# Fitting a minibinder to an Oscillospiraceae protein

A phenylalanine projects from a strand of the target, beside a patch of small and hydrophobic side chains, with an acidic loop farther along the site. The target is a twin-arginine translocation signal domain-containing protein from Oscillospiraceae, possibly just one domain of it. Nothing here was measured: every structure and outcome is a computed prediction.

Target: MSYTFSRRAFLKYSAATAVAVAGASLLGGCEYQDPKNPVCKTLPGAIKSDLQVIAGLKSMKIESNSNTCRLEVDIESARANPIRLTTDCFSIAVKDSEGKSRYFSMNYGGVQILNAENLRIEQKKPITLHLAAANFPELQDGDTVLFQYIPIRDNSEYSMIWEITKEVYEEFIANQSTSKN

Starting binder, 68 residues: MSDFIIIFRLYTVYRMLKRYVKEGRESDPIFKRLIKEGLKLIEKLRKSGAKLDKDAKDVIKFIEKLAQ

A model of the two together, with the target as the first chain:
């Protein structure tokens, strides 16, 4: 499934995202035990922050032939001041079934923004980012991928995390094969 | 919040702190706020009794040294 994170898509994420996030609403797919640091467990899946920012992890694809994880992220801001995008805003990790780290993007040059550098997110002008993480492992049974977006530079008090199990990832990939648009 | 997510966020604070040190910006109020946030995450890991690998222990040592 393909969608654009526009004003209409922002409302879709807020009100009618249940189909786009595997039948879960933004609130139904997210844990808000710490409202500054919500966690979403669906793919695709969206998080709405206290900072008037909504981000949707639209797709994830692990390419074993190049050892690369590619991500598409929609971001829209209602904030008056533009948000600056840098690679420091993104990170990705893999943990195994025992909770041990198998991968941190920090150890491999971080997450790269493929379609923009020094881009700004202007109020009410959503953007789709294409991200890549190098040296990415193939997932093993019991693995979980964690993807983090920090909307305000150097303010790690507010973060968004997608916690995507291998099973959720594989279901997403299977659905892409049958619902290609 | 799982121990792994706390460690993941701690690594993010570590990366930001290292950038400030590399750029000579230790006097920036943001730097001091990042240290404080790192110490909060470290405390959470210690209260939970988290099992920490060498890399996480090194990150903790780095942050605690900056806090002195």
């Amino acid at each position: 499934m393909s969608y654009t994170f526009s004003r209409r898509a922002f409302l879709k994420y807020s009100a009618a995202t249940a189909v786009a996030v595997a039948g879960a609403s933004l609130l139904g797919g997210c844990e808000y035990q710490d409202p500054k640091n919500p966690v979403c467990k669906t793919l695709p899946g969206a998080i709405k922050s206290d900072l008037q920012v909504i981000a949707g992890l639209k797709s994830m694809k692990i390419e074993s032939n190049s050892n690369t994880c590619r991500l598409e992220v929609d971001i829209e801001s209602a904030r008056a001041n533009p948000i600056r995008l840098t690679t420091d805003c993104f990170s990705i990790a893999v943990k195994d079934s025992e909770g041990k780290s198998r991968y941190f993007s920090m150890n491999y040059g971080g997450v790269q923004i493929l379609n923009a550098e020094n881009l700004r997110i202007e109020q009410k002008k959503p953007i789709t980012l294409h991200l890549a993480a190098a040296n990415f492992p193939e997932l093993q049974d019991g693995d979980t991928v964690l993807f983090q977006y920090i909307p305000i530079r150097d303010n790690s008090e507010y973060s968004m995390i997608w916690e995507i199990t291998k099973e959720v990832y594989e279901e997403f990939i299977a659905n892409q094969s049958t619902s290609k648009n | 919040m799982s121990d792994f997510i706390i460690i993941f966020r701690l690594y993010t604070v570590y990366r930001m702190l290292k950038r400030y040190v590399k750029e000579g910006r230790e006097s920036d109020p943001i730097f001091k706020r990042l240290i404080k946030e790192g110490l909060k995450l470290i405390e959470k890991l210690r209260k939970s009794g988290a099992k920490l690998d060498k890399d996480a222990k090194d990150v903790i040592k780095f942050i605690e040294k900056l806090a002195q």

The binder's first helix lay along the site, and its second reached the acidic loop. Each step mutated the baseline, meaning the best design up to that point.

## 1. Glu37Val

Glu37Val scored below the starting design. On the binder's second helix, Glu37 had hydrogen-bonded to target Ser156 and the backbone of target Glu157. Valine only rested against Glu157. Losing those bonds may have been costly in this setting, although contacts shifted elsewhere too.

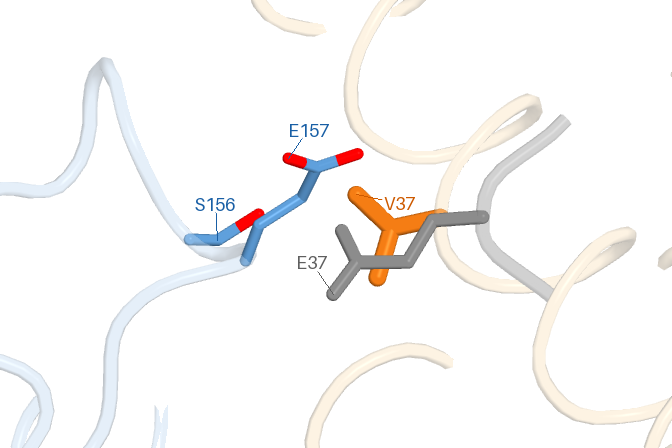
Glu37Val beside target Ser156 and Glu157, with the old side chain gray, the new one orange and target residues blue. Dashes in these pictures mark polar contacts in a single prediction; a bond that most other predictions lack is treated as absent in the text.

## 2. Glu37Lys

Glu37Lys was predicted to weaken binding greatly. A positive charge might seem suited to an acidic loop, but lysine merely grazed target Ser156 and Glu157. It formed no salt bridge to replace the glutamate's hydrogen bonds.

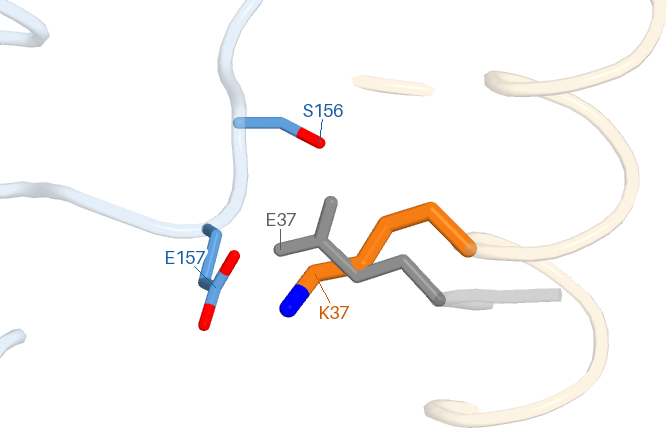
Glu37Lys with target Ser156 and Glu157.

## 3. Phe8Tyr

With Phe8Tyr, the design fell below the baseline. Phe8, on the first helix, had nestled among target Ser91, Ile92, Ala93, Phe104, Leu146 and Gln148. Tyrosine hydrogen-bonded to Ser91, but binder Phe4 lost contact with Ala93 and Phe104. Accommodating the hydroxyl probably disturbed the neighboring hydrophobic fit.

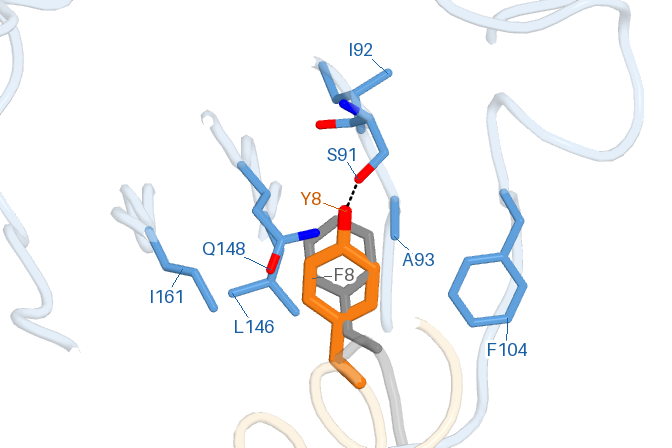
Phe8Tyr among target Ser91, Ala93, Phe104, Leu146 and Gln148.

## 4. Phe8Met and Arg19Glu

Phe8Met with Arg19Glu scored far below the baseline. Methionine kept most of the ring's contacts but missed target Gln148. Farther along the first helix, Arg19 had formed salt bridges with target Asp88 and Asp154. Glutamate lost them and brought negative charge toward an acidic patch. Either mutation could have contributed.

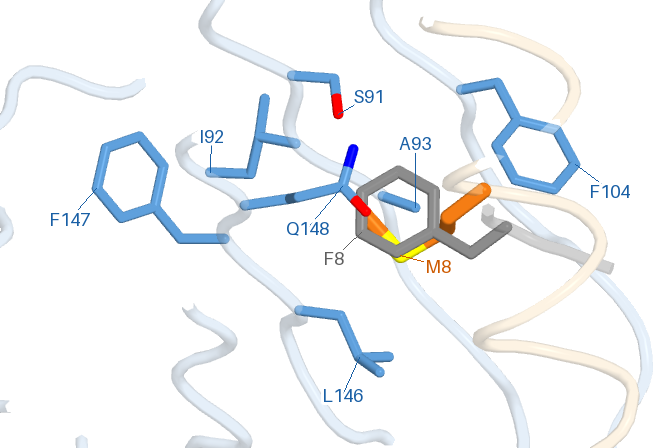
Phe8Met among target Ser91, Ala93, Phe104, Leu146 and Gln148.

## 5. Tyr11His

Tyr11His was predicted to strengthen binding and became the baseline. Both rings, on the first helix, lay against target Phe104 and Met106. The smaller histidine may have fitted more comfortably, but no new contact explained the gain.

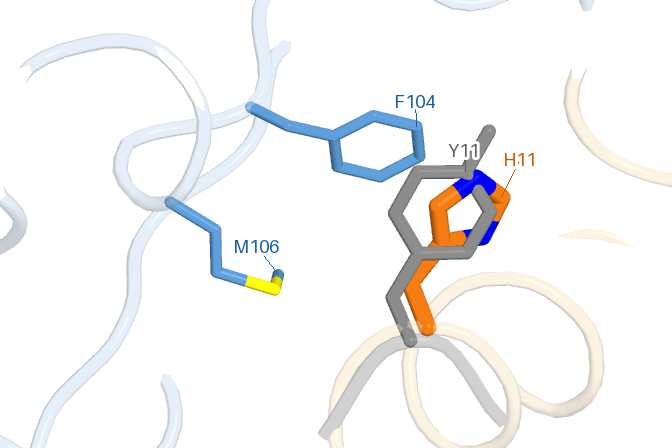
Tyr11His against target Phe104 and Met106.

## 6. Ile5Val, Phe8Trp, Met16Leu and Asp53Glu

Together, Ile5Val, Phe8Trp, Met16Leu and Asp53Glu scored below the baseline. Ile5 had leaned on target Val39 and Leu146, whereas the shorter valine hardly reached the surface. Tryptophan gained target Phe147 but lost Met106, and Leu16 exchanged target Ser156 for Asp88. Binder loop position 53 stayed peripheral. Poorer hydrophobic fit was a plausible cause, though no mutation was isolated.

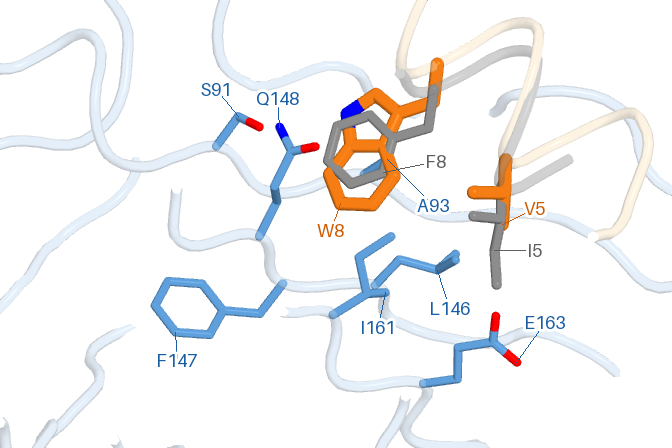
Phe8Trp and Ile5Val near target Ala93, Leu146, Phe147 and Ile161.

## 7. Arg19Met and Tyr20Phe

Predicted binding weakened sharply with Arg19Met and Tyr20Phe. Methionine gave up the salt bridges to target Asp88 and Asp154, while phenylalanine lacked the hydroxyl that had bonded to Asp154. Together they probably left these carboxylates short of polar partners.

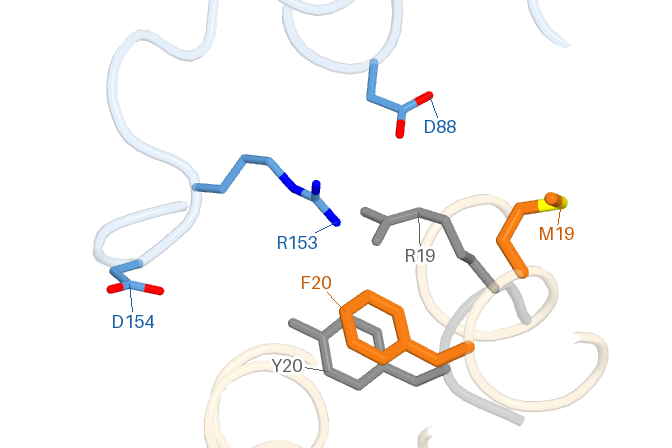
Arg19Met and Tyr20Phe near target Asp88, Arg153 and Asp154.

## 8. Ile5Tyr, His11Tyr, Arg15His and Glu37Tyr

The combination of Ile5Tyr, His11Tyr, Arg15His and Glu37Tyr landed far below the baseline. Tyr5 hydrogen-bonded to target Glu163 but left Val39, and Tyr37 lay against the acidic loop. His15 lost the arginine's salt bridge to target Asp88, and binder Arg19 lost its bridge to Asp154. These losses may have added to the cost of reversing step 5.

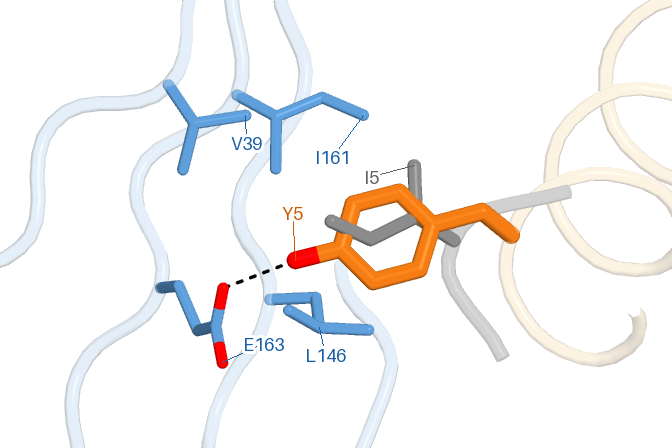
Ile5Tyr near target Val39, Leu146, Ile161 and Glu163.

## 9. Ile6Thr

Ile6Thr scored level with the baseline and was not kept. Although on the first helix, neither side chain made lasting contact with the target, which likely explained the indifference.

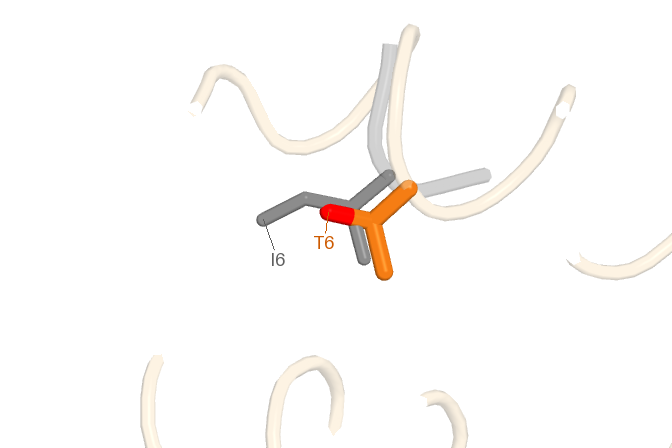
Ile6Thr, with no target residue close enough to draw.

## 10. Ile5Phe, Ile7Ala, Phe8Gln and Glu37Pro

Ile5Phe, Ile7Ala, Phe8Gln and Glu37Pro put the design far below the baseline, and it could not be placed reliably on the target. Glutamine made the well-enclosed position 8 polar, and proline can disrupt a helix. Both were suspects, but the changes to Ile5 and the marginal Ile7 could not be excluded.

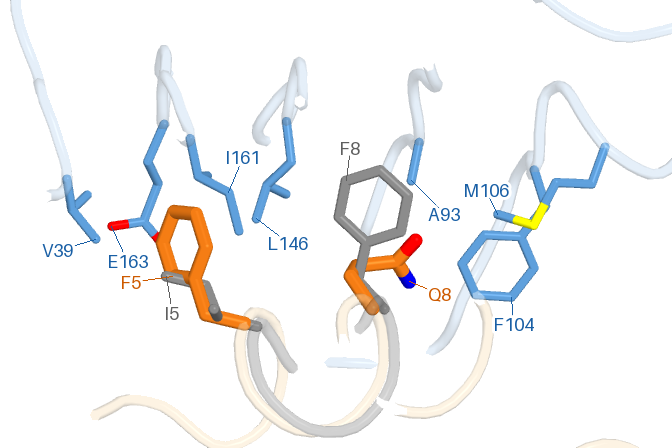
Phe8Gln and Ile5Phe laid onto the earlier design's pose, near target Val39, Ala93, Phe104 and Leu146.

## 11. Met1Thr, Phe4Tyr, Arg19Phe and Arg33Gln

Met1Thr, Phe4Tyr, Arg19Phe and Arg33Gln were predicted to weaken binding greatly, leaving the binder's placement uncertain. Met1 had touched target Asn37, and Arg33 had skimmed the acidic loop. Phe4 had lain among target Ala93, Lys95, Ser101, Phe104 and Leu146. A hydroxyl there may have fitted poorly, and Phe19 could not replace the arginine's salt bridges.

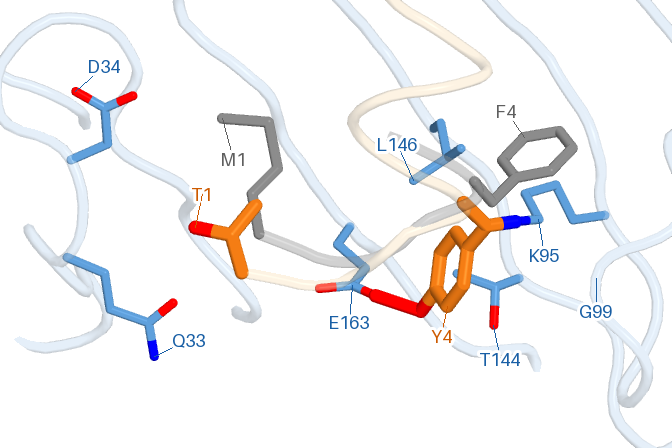
Phe4Tyr and Met1Thr near target Gln33, Asp34, Lys95 and Leu146.

## 12. Met16Ile and Glu37Val

Met16Ile with Glu37Val scored above the baseline, and both were carried forward. Ile16, on the first helix, kept the methionine's contact with target Asp154 but not Ser156. Valine had been unfavorable in step 1, but in this baseline Glu37 only touched target Glu157, so there were no hydrogen bonds to lose. That may have made the exchange affordable, though the contacts did not explain the gain.

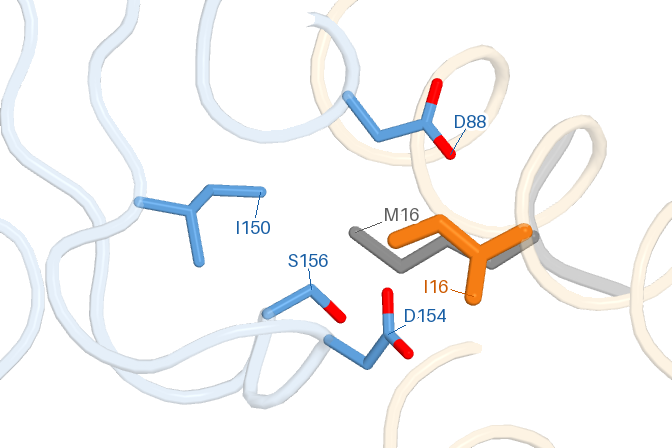
Met16Ile near target Asp88, Ile150, Asp154 and Ser156.

## 13. Ile5Leu, Arg9Gln, His11Ile and Arg15Val

With Ile5Leu, Arg9Gln, His11Ile and Arg15Val, the design dropped far below the baseline and had no dependable binding geometry. Arg9 had hydrogen-bonded to target Asn37, Ser159 and the Ser156 backbone, a span probably beyond glutamine. The other mutations altered residues touching target Leu146, Phe104 and Met106, so the cause remained unresolved.

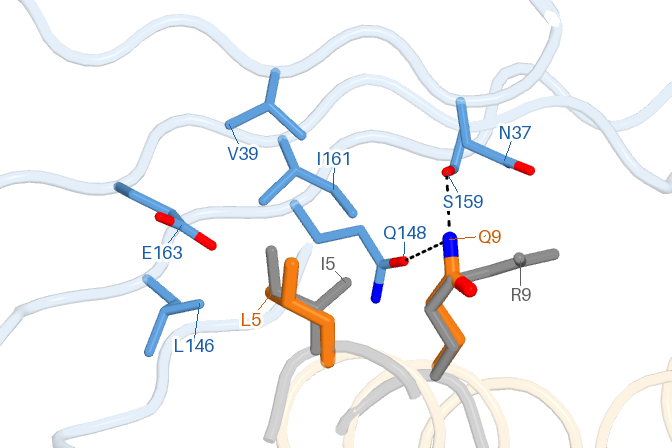
Arg9Gln and Ile5Leu near target Asn37, Leu146, Ser159 and Ile161.

## 14. Ile5Met, Arg15Trp, Leu34Ala and Asp55Glu

Ile5Met, Arg15Trp, Leu34Ala and Asp55Glu were predicted to strengthen binding and formed the new baseline. Where Ile5 had touched target Leu146, the longer methionine also reached Val39, Ile161 and Glu163. Trp15 kept the contact with target Met106, while Ala34 gave up a faint brush with the acidic loop. On the third helix, Glu55 reached target Phe104 and hydrogen-bonded to Asn107, which aspartate had not. Added reach may have helped, but the credit belonged to the set.

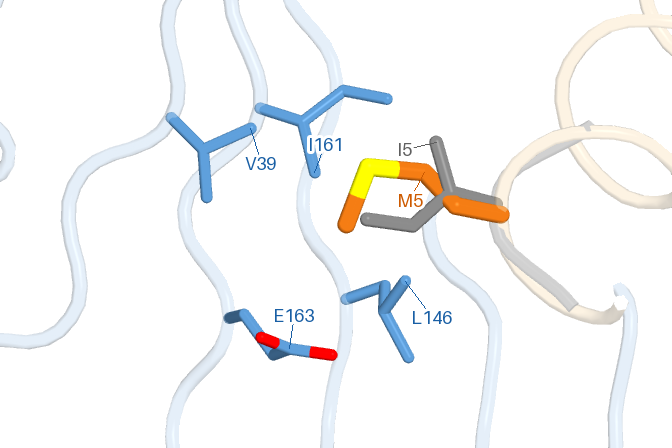
Ile5Met among target Val39, Leu146, Ile161 and Glu163.

## 15. Ile16Asn and Arg19Lys

Ile16Asn with Arg19Lys scored below the baseline. Asn16 shifted from target Asp154 to Asp88. Lysine kept the Asp88 salt bridge and bonded to target Thr87, but lost Asp154, as did binder Tyr20. Arginine's broad, forked tip may be better at spanning both aspartates, although the asparagine could also have been responsible.

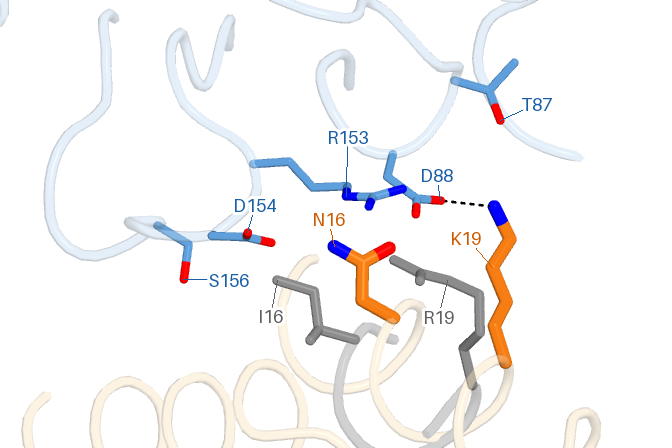
Arg19Lys and Ile16Asn near target Thr87, Asp88 and Asp154.

## 16. Arg9Asn

Arg9Asn alone was predicted to weaken binding severely, and no trustworthy placement emerged. From the first helix, arginine had hydrogen-bonded to target Asn37 and the Ser156 backbone while lying along Ile161. Asparagine is neutral and much shorter, so it probably could not link those parts of the site.

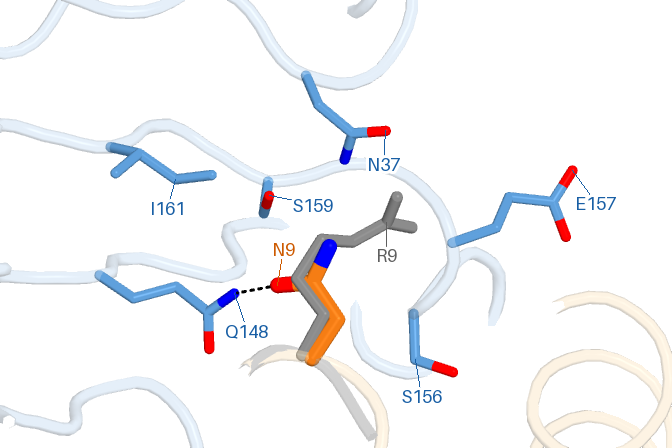
Arg9Asn near target Asn37, Ser156, Ser159 and Ile161.

## 17. Met5Glu and Glu55Asn

The pair Met5Glu and Glu55Asn came in below the baseline. Glu5 lost the hydrophobic contacts with target Val39, Leu146 and Ile161 and sat near the like-charged Glu163. Asn55 lost target Phe104 and Asn107. Both changes looked unfavorable, but their effects were not separated.

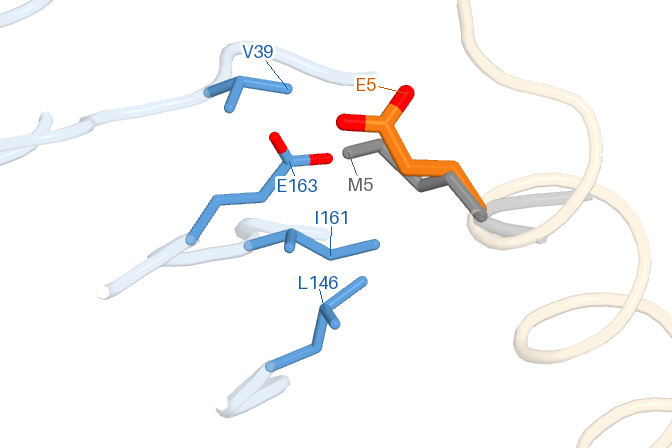
Met5Glu near target Val39, Leu146, Ile161 and Glu163.

## What the target wants

The best design came from step 14 and scored far above the start. It carried Ile5Met, Tyr11His, Arg15Trp, Met16Ile, Leu34Ala, Glu37Val and Asp55Glu.

Final binder: MSDFMIIFRLHTVYWILKRYVKEGRESDPIFKRAIKVGLKLIEKLRKSGAKLDKEAKDVIKFIEKLAQ

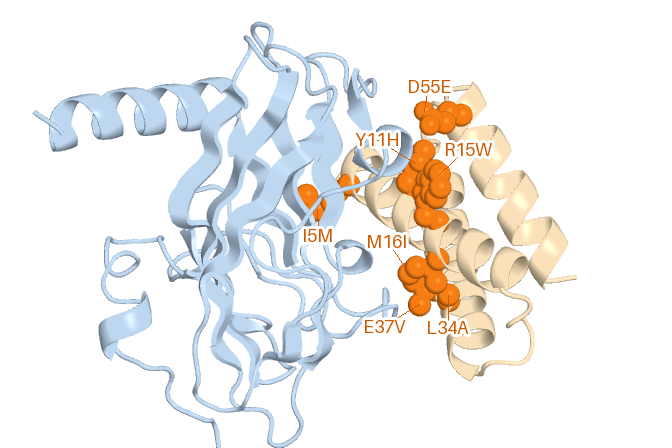
The final complex, with the target pale blue, the binder pale orange and side chains that differ from the start as orange spheres.

The predictions favored a first helix with hydrophobic side chains at one end and polar partners for the target's aspartates at the other. Binder Phe4 and Phe8 covered the patch around target Ala93, Phe104 and Leu146, with Met5 extending toward Val39 and Ile161. Histidine was preferred to tyrosine at binder position 11, beside Phe104.

Among polar contacts, the long binder Arg9 had the clearest support. Binder Arg19 bridged target Asp88 and Asp154, with Tyr20 also bonding to Asp154. Every design that replaced Arg19 scored lower, though always with other mutations present. Binder Trp15, Ile16, Val37 and Glu55 likewise earned their places only in combination.

The predictions argued against a hydroxyl on the ring at binder position 8, a short side chain at 9 and lysine at 37. More tentatively, they disfavored acidic residues facing the target's carboxylates from positions 5 and 19.